The target was a cytochrome c domain-containing protein.

Target sequence: MPLHERARAAEYLRTAPVIIALMGHTEDVVDQKFSVMGGSALHSDGTYYWRRDTAEYVETYGTRLPSAFMEHGGRTDWHAPSLTDEEIMDIDDFFMSLRTQG

Starting antibody Fv, with each chain numbered sequentially: VH: QVQLVQSGAEVKKPGSSVKVSCKASGYSLRISYMNWVRQAPGQGLEWIGQINIRLGITNYNAKFQGRVTITVDKSTTTAYMELSSLRSEDTAVYFCAGDGPTGGINLFSYWGQGTTVTVSS VL: DIQMTQSPSSLSASVGDRVTITCKASQDIGSYLAWYQQKPGKAPKFLIYYASYRSWGVPDRFSGSGSGTDFTLTISSLQPEDFATYFCQQFYNYTTTFGQGTKLEIK

A model of the two together, with the target as the first chain:
């Protein structure tokens, strides 16, 4: 992934809302270049969800994201949405239902 | 819009305790952690601790460990910070601060108006 | 704990000036730095996060840069409403810490 595209994708990944917040560091498993506080916390833009440490992998290594996500990012010009309170609650309820169903 | 409204000013004697409240109006789910930050007169900002609003898990600054208790009442969307064994050095404005969904964890998007606590003999 | 040291402690400037404030971390914090603006008697206002991302509604004249240990907040053309105290914050650890503040005064 080209450097300018990495930075835009990383910004998108970081600026989308946090859905599930956790306070544990996760360590870079590739070359030990970074540590992320809350690295297993989840972000979402309403369509996709990802771990908080994903942005660090993209920015540091140019880690490839799925092509559907890259097309989605391109369509939004890499501007993460500002989700409404109702949208955030719906996403949170969805994740809570998955835990209950096991 | 999320607004954080804090309880009124307090004047306390050394050795006593103070409990400051912070009520969130709007959706509490926009805030993952409620934080407490204080500012002594003419000084900078000092983080005291935080509580995960959904899970009740707390993290405290080691400086305050043993003197501070942070709680939340989810039914009223109100967080509380209690500081015990007060000293004159605890005189400060105490703020609650919420992280917002945009930007995320420990990025304080929402702030209460502050509560002045004066500790004097 | 990670110590955050700001420079300068205070400065005087005129409307229209370019102003630069620096913040140094005691260890590498990547881009996990935020900036806040505080006016007297008010709560801090969230300005910049991840060293360079502007919060919603923050004017383009505010910009942040840096990574690792050295960070800069720049106001490209100072406006009357920008006279305030500015704080940096590391959010690399859950035990978040702030710089001591930089007071920006009108000349």
């Amino acid at each position: 992934m080209p450097l300018h595209e990495r930075a835009r994708a990383a910004e998108y990944l970081r600026t989308a809302p946090v859905i599930i917040a956790l306070m544990g560091h996760t360590e870079d498993v590739v070359d030990q270049k970074f540590s992320v506080m809350g690295g297993s916390a989840l972000h979402s833009d309403g369509t996709y969800y990802w771990r908080r440490d994903t942005a660090e992998y993209v920015e540091t290594y140019g880690t490839r994201l799925p092509s559907a996500f890259m097309e989605h990012g391109g369509r939004t010009d890499w501007h993460a949405p500002s989700l409404t309170d109702e949208e955030i609650m719906d996403i949170d309820d969805f994740f809570m239902s998955l835990r209950t169903q096991g | 819009q999320v607004q954080l409204v804090q309880s009124g000013a307090e004047v306390k004697k050394p050795g006593s305790s103070v409990k400051v409240s912070c009520k969130a109006s709007g959706y509490s789910l926009r805030i993952s952690y409620m934080n407490w930050v204080r500012q002594a007169p003419g000084q900078g900002l000092e983080w005291i601790g935080q509580i995960n609003i959904r899970l009740g898990i707390t993290n405290y600054n080691a400086k305050f460990q043993g003197r501070v208790t942070i709680t939340v009442d989810k039914s009223t969307t109100t967080a509380y910070m209690e500081l015990s064994s007060l000293r004159s050095e605890d005189t400060a404005v105490y703020f609650c601060a919420g992280d917002g969904p945009t930007g995320g964890i420990n990025l304080f998007s929402y702030w209460g108006q502050g509560t002045t606590v004066t500790v004097s003999s | 704990d990670i110590q955050m040291t700001q420079s300068p402690s205070s400065l005087s400037a005129s409307v229209g000036d370019r102003v630069t404030i620096t913040c140094k971390a005691s260890q590498d914090i990547g881009s996990y730095l935020a900036w806040y603006q505080q006016k007297p008697g008010k709560a801090p206002k969230f300005l910049i996060y991840y060293a360079s991302y502007r919060s919603w509604g923050v004017p383009d004249r505010f910009s942040g840069s840096g990574s690792g240990t050295d960070f800069t907040l720049t106001i490209s053309s100072l406006q009357p409403e920008d006279f305030a105290t500015y704080f940096c914050q590391q959010f690399y650890n859950y035990t978040t810490t702030f710089g001591q503040g930089t007071k920006l005064e009108i000349k």

All structures and binding effects described here were predicted by computation, and none was measured in an experiment.

The first trial made two changes, heavy Ile57Glu and light Gly30Arg, at positions that had no consistent contact with the target. Predicted binding was stronger, and this became the working design. Light Arg30 lay against target Phe34, formed a salt bridge with Glu56 and hydrogen-bonded to Thr60. Heavy Glu57 only grazed target Met23, and light Asn93 lost a hydrogen bond to target His25. The long, positive arginine reaching an acidic partner seemed the likelier contributor, though the changes were not tested separately here.

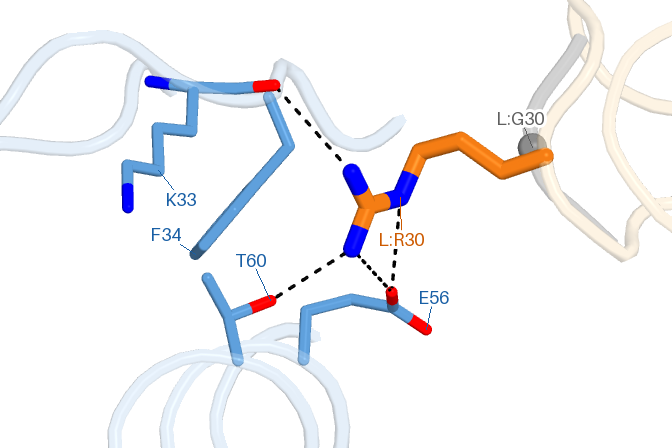
Light Gly30Arg, with the old residue in gray, the new side chain in orange, and target Lys33, Phe34, Glu56 and Thr60 in blue. The close-ups each come from a single predicted structure, whose polar contacts are dashed; only those that persist from model to model count as bonds in the text.

The second trial combined heavy Arg54Ser, heavy Leu55Gly and light Asn93Gly. The arginine had formed a salt bridge with target Asp92, while the leucine brushed target Leu22 and the asparagine brushed His25 and Met37. The predicted effect was strongly negative. The complex could not be modelled reliably, so there were no new contacts to inspect. Losing a charge pair and loosening two loops with glycine may both have hurt.

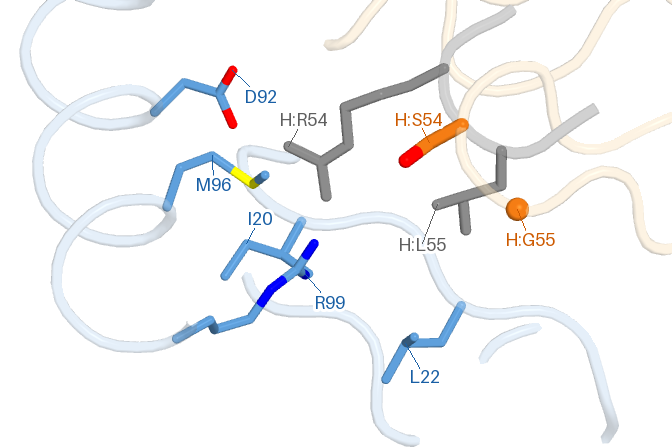
Heavy Arg54Ser and Leu55Gly near target Leu22, Asp92, Met96 and Arg99.

Next came heavy Arg30Thr, heavy Gly103Ser and light Tyr92Ile. Heavy Arg30 had paired with target Asp85 and hydrogen-bonded to the backbone of Leu83. The glycine had faint contact with target Arg14 and Thr15, as did the tyrosine with His25, Ser35 and Met37. Predicted binding was much weaker, and no dependable arrangement emerged. Threonine could not have kept the salt bridge, but any of the three changes might have been responsible.

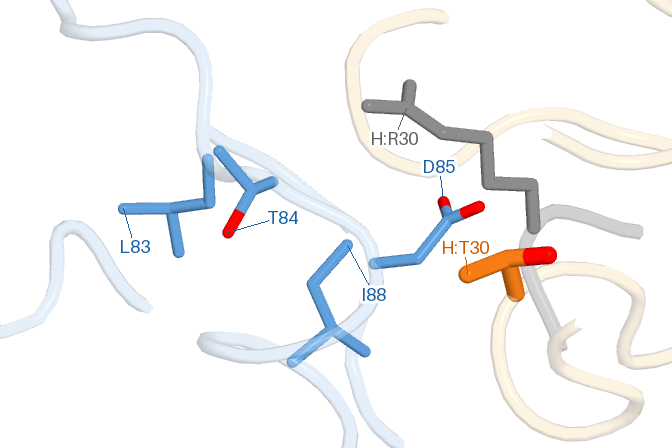
Heavy Arg30Thr beside target Leu83, Thr84, Asp85 and Ile88.

The fourth trial, heavy Thr102Arg, replaced a residue that just reached target Thr15. Predicted binding was essentially unchanged, and the threonine stayed. The new arginine bonded to target Asp85 and the Leu83 backbone, but heavy Arg30 lost its own bond to that backbone, and heavy Asn52 lost one to target Ala21. The gains and losses probably cancelled.

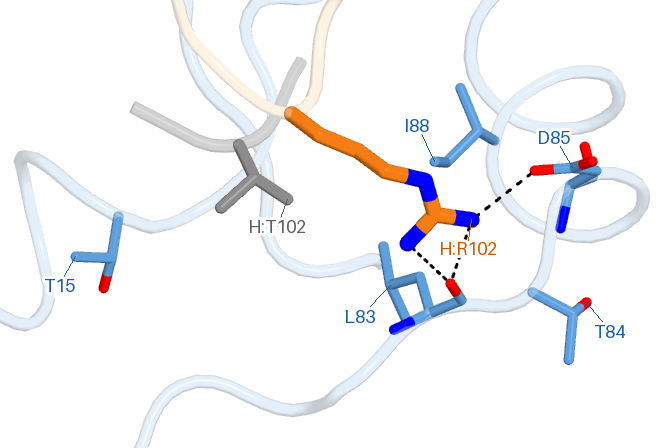
Heavy Thr102Arg with target Thr15, Leu83, Asp85 and Ile88.

Heavy Tyr33Leu, heavy Asn52Leu and light Tyr53Asn made up the fifth trial. Heavy Tyr33 had rested on target Ala21 and Met23, and heavy Asn52 had hydrogen-bonded to the Ala21 backbone. Light Tyr53 had lain along target Glu11, Arg14 and Thr15, with a hydrogen bond to Arg14. The predicted effect was positive, and all three changes entered the working design.

Both leucines now touched target Met23, as did heavy Gln50, and heavy Leu52 also covered target Ala21. Light Asn53 hydrogen-bonded to target Glu11, and light Tyr92 to the backbone of target Ser35. A better nonpolar fit around the methionine may have outweighed losses elsewhere, including the salt bridge from heavy Arg54 to target Asp92, but no single change could be credited.

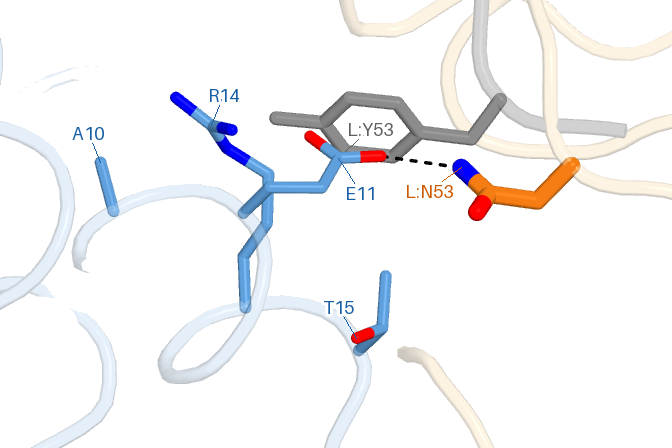
Light Tyr53Asn alongside target Ala10, Glu11, Arg14 and Thr15.

The sixth trial paired light Phe91Tyr with light Tyr94Asp. The phenylalanine had skimmed target Arg52, and the tyrosine had leaned on target Met37. Binding was predicted to be far weaker. With no trustworthy model of the complex, the cause stayed uncertain, although a small charged group was plausibly a poor substitute for a ring beside methionine.

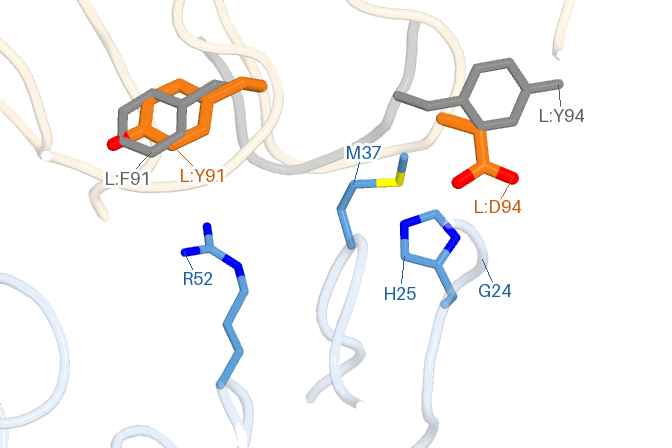
Light Phe91Tyr and Tyr94Asp near target His25, Met37 and Arg52.

In the seventh trial, heavy Ile105Val shortened a side chain nestled against target Ala21, Met37 and Arg52. The predicted effect was large and negative. Valine kept the latter two contacts but no longer reached Ala21, and neighboring heavy Asn106 came away from target Met37. Heavy Arg54 regained its salt bridge, which was not enough to compensate. The site apparently needed the extra carbon of isoleucine for a snug fit.

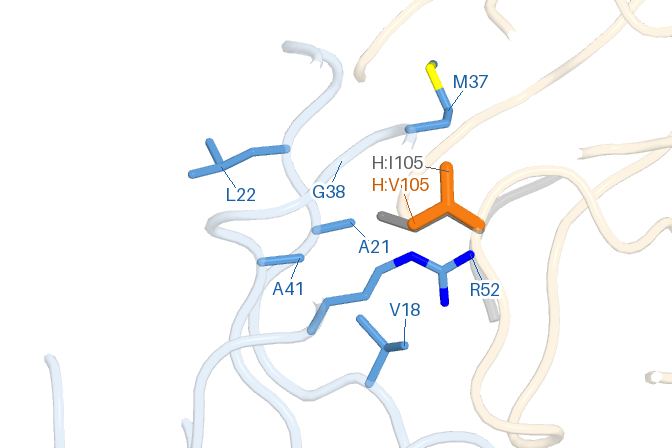
Heavy Ile105Val among target Val18, Ala21, Met37 and Arg52.

The eighth trial, heavy Leu55Phe, altered a residue in only glancing contact with target Leu22. Predicted binding came out stronger, and the change was carried forward. The phenylalanine settled against Leu22, while heavy Arg54 recovered its salt bridge with target Asp92 and no longer sat close to the like charge of target Arg99. The larger ring probably buried more nonpolar surface, and it may also have helped position the adjacent arginine.

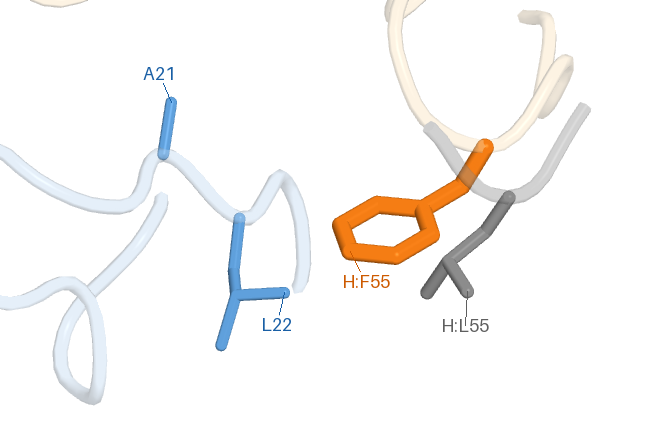
Heavy Leu55Phe next to target Ala21 and Leu22.

The ninth trial brought heavy Ile105Val and light Tyr94Asp together. In the working design, the isoleucine touched target Val18, Ala21, Met37 and Arg52, and the tyrosine touched Met37. Predicted binding was much weaker. Valine held on to only Val18 and Arg52, while the aspartate lay against target His25 and Met37. An underfilled site at heavy position 105 again fitted the result, leaving the aspartate's share unclear.

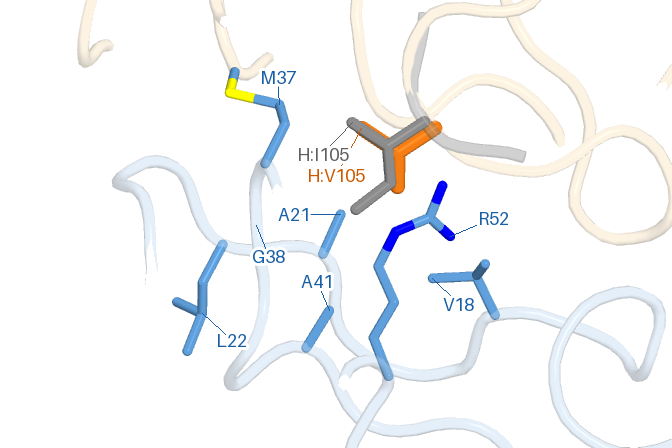
Heavy Ile105Val with target Val18, Ala21, Leu22, Met37 and Arg52.

Heavy Thr58Asn, heavy Pro101Ser and light Arg30Gln followed. The threonine had grazed target Met23, the proline had rested on Ile88, and the arginine had engaged Phe34, Glu56 and Thr60. Their predicted effect was strongly negative. Neither new heavy residue kept a steady contact, and other heavy residues slipped off target Ala21 and Met23. Light Gln30 still touched target Phe34 and bonded to the Ser35 backbone, but made no salt bridge. The cost may have been spread over several sites.

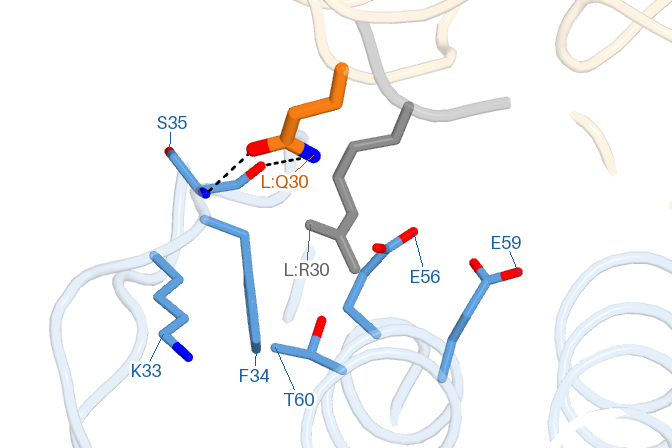
Light Arg30Gln near target Phe34, Ser35, Glu56 and Thr60.

The eleventh trial made three heavy chain changes: Asn59Tyr, Gly103Thr and Ile105Gln. The asparagine had touched target Met23, the glycine's backbone had hydrogen-bonded to target Arg52, and the isoleucine had sat among Val18, Ala21, Met37 and Arg52. Predicted binding was far weaker. The threonine preserved the backbone bond, but the tyrosine scarcely met Met23, and the glutamine retained only Arg52. Heavy Pro101 also left target Ile88. A polar amide in a largely nonpolar site was one likely cause.

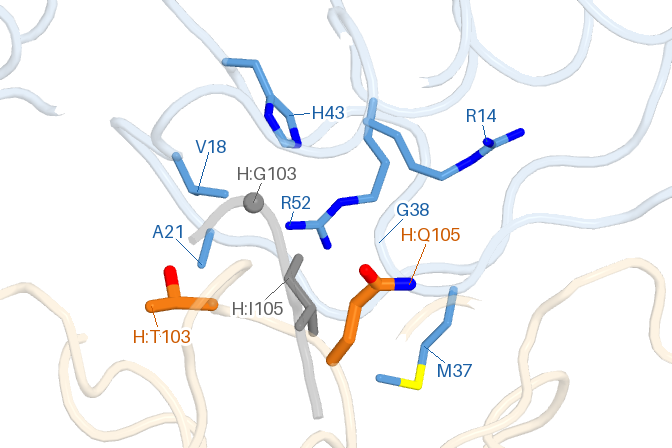
Heavy Ile105Gln and Gly103Thr among target Arg14, Val18, Ala21, Met37 and Arg52.

The twelfth trial combined heavy Leu52Phe, heavy Ile105Val and light Arg30Gln. The leucine had covered target Ala21 and Met23, the isoleucine had filled the site by Val18 and Met37, and the arginine had paired with Glu56. The predicted effect was sharply negative, and the antibody could not be placed on the target with any certainty. Since the valine had been costly alone, this said little about the other two changes.

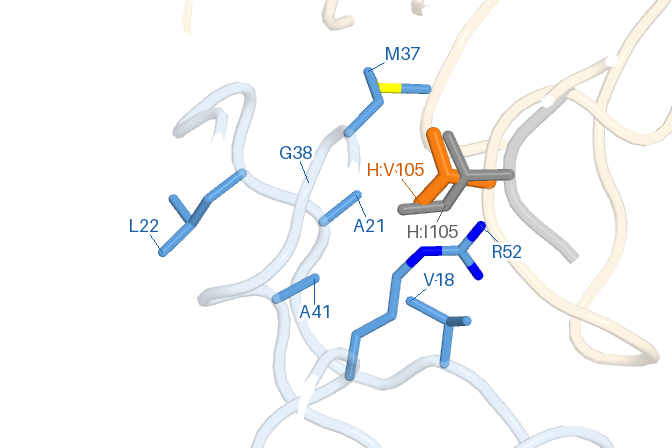
Heavy Ile105Val beside target Val18, Ala21, Met37, Ala41 and Arg52.

Heavy Leu52Ala and light Tyr92Glu came next, replacing the leucine on target Ala21 and Met23 and a tyrosine that hydrogen-bonded to the backbone of target Ser35. Binding was predicted to be much weaker. Both new residues made only marginal contact. Light Arg30 traded its bond to target Thr60 for one to the Ser35 backbone, and heavy Asn106 lost target Met37. Alanine was probably too short for its patch, though the glutamate could also have disturbed its neighbors.

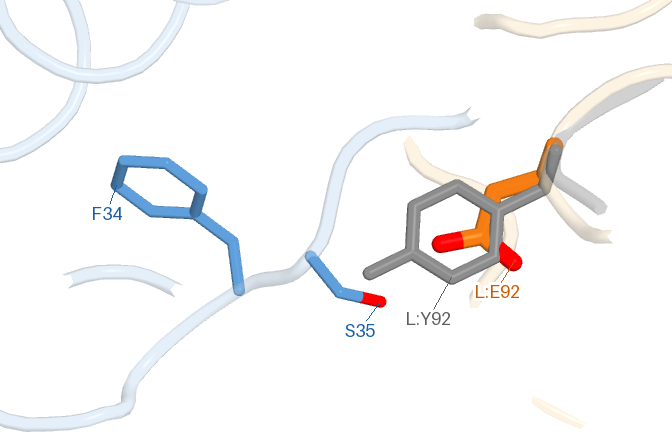
Light Tyr92Glu with target Phe34 and Ser35.

The fourteenth trial joined heavy Gly103Leu to light Asn93Thr. The glycine had bonded through its backbone to target Arg52, while the asparagine lightly touched target His25 and Met37. A large negative effect was predicted. The leucine lost the backbone bond and merely brushed target Val18, the threonine found no steady partner, and heavy Asn106 lost target Met37. A bulky side chain in place of glycine may have reshaped this heavy chain loop, although that change was not isolated.

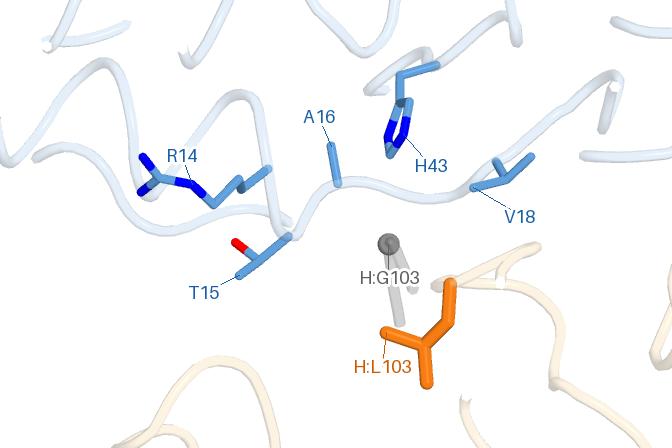
Heavy Gly103Leu near target Arg14, Thr15, Val18 and His43.

In the fifteenth trial, light Tyr32Trp enlarged a ring that both touched and hydrogen-bonded to target Glu56. Predicted binding was far weaker. Yet tryptophan kept both interactions and also reached target Val36 and Arg52, while light Arg30 gained a salt bridge to target Glu59. The contacts did not explain this result.

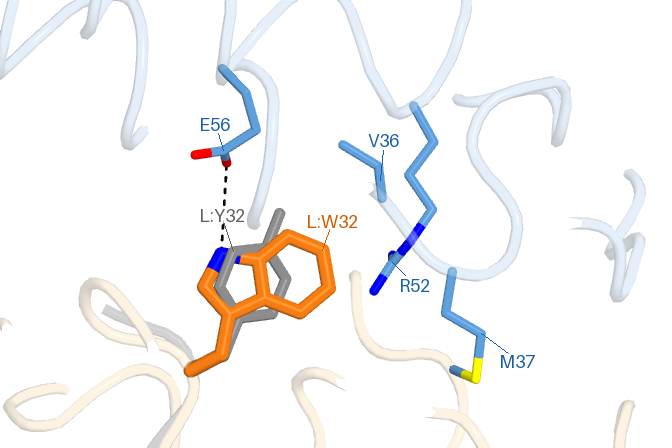
Light Tyr32Trp beside target Val36, Met37, Arg52 and Glu56.

The sixteenth trial, light Arg30Tyr, replaced the arginine that lay on target Phe34, paired with Glu56 and hydrogen-bonded to Thr60. The predicted effect was strongly negative. Tyrosine still rested on Phe34 and Glu56 and still bonded to Thr60, so only the salt bridge was missing. That suggested the positive charge mattered, in keeping with both trials that put neutral glutamine here.

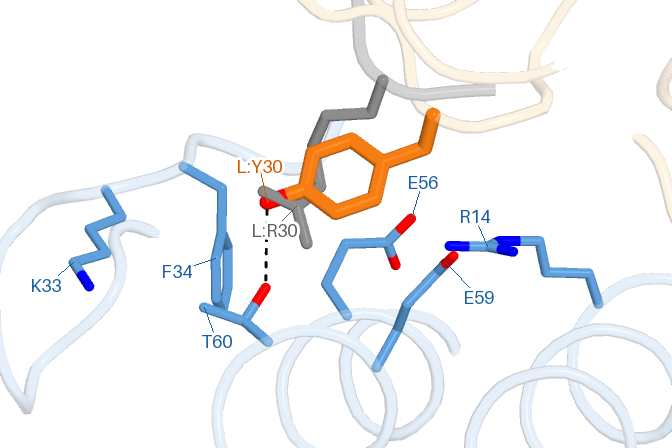
Light Arg30Tyr with target Phe34, Glu56, Glu59 and Thr60.

The best design overall was the working design from the eighth trial, with much stronger predicted binding than the start. It carried heavy Tyr33Leu, Asn52Leu, Leu55Phe and Ile57Glu, together with light Gly30Arg and Tyr53Asn.

Final sequence: VH: QVQLVQSGAEVKKPGSSVKVSCKASGYSLRISLMNWVRQAPGQGLEWIGQILIRFGETNYNAKFQGRVTITVDKSTTTAYMELSSLRSEDTAVYFCAGDGPTGGINLFSYWGQGTTVTVSS VL: DIQMTQSPSSLSASVGDRVTITCKASQDIRSYLAWYQQKPGKAPKFLIYYASNRSWGVPDRFSGSGSGTDFTLTISSLQPEDFATYFCQQFYNYTTTFGQGTKLEIK

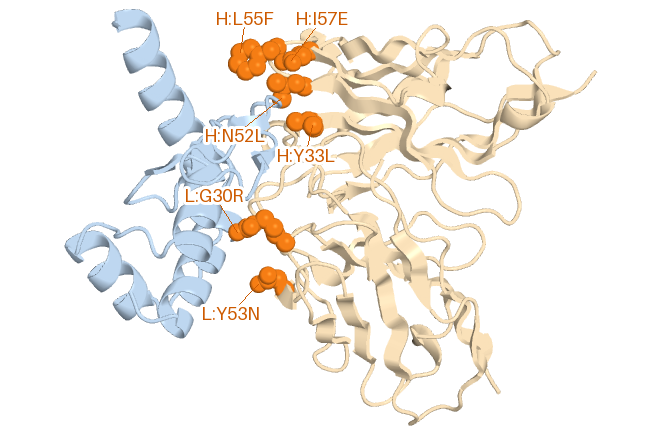
The whole final complex, with the target in pale blue, the antibody in pale orange, and side chains that differ from the start as orange spheres.

The predictions favored a binder that closely covered the target's nonpolar surface. That meant isoleucine at heavy 105 against target Val18, Ala21 and Met37, and phenylalanine at heavy 55 on target Leu22. Leucines at heavy 33 and 52 suited target Met23, though they were supported only as part of a group. Around this surface, the predictions favored positive charges facing target acids, most clearly light Arg30 with Glu56, and more tentatively heavy Arg30 with Asp85 and heavy Arg54 with Asp92. They also favored keeping light Tyr32 and, on evidence from combined changes, heavy Pro101 and Gly103 and light Tyr92 and Tyr94.

The clearest things to avoid, by these predictions, were a shorter side chain at heavy 105, a neutral one at light 30 and tryptophan at light 32. A polar residue at heavy 105, added bulk at heavy 103 and acids at light 92 or 94 also looked unfavorable, but were seen only alongside other changes.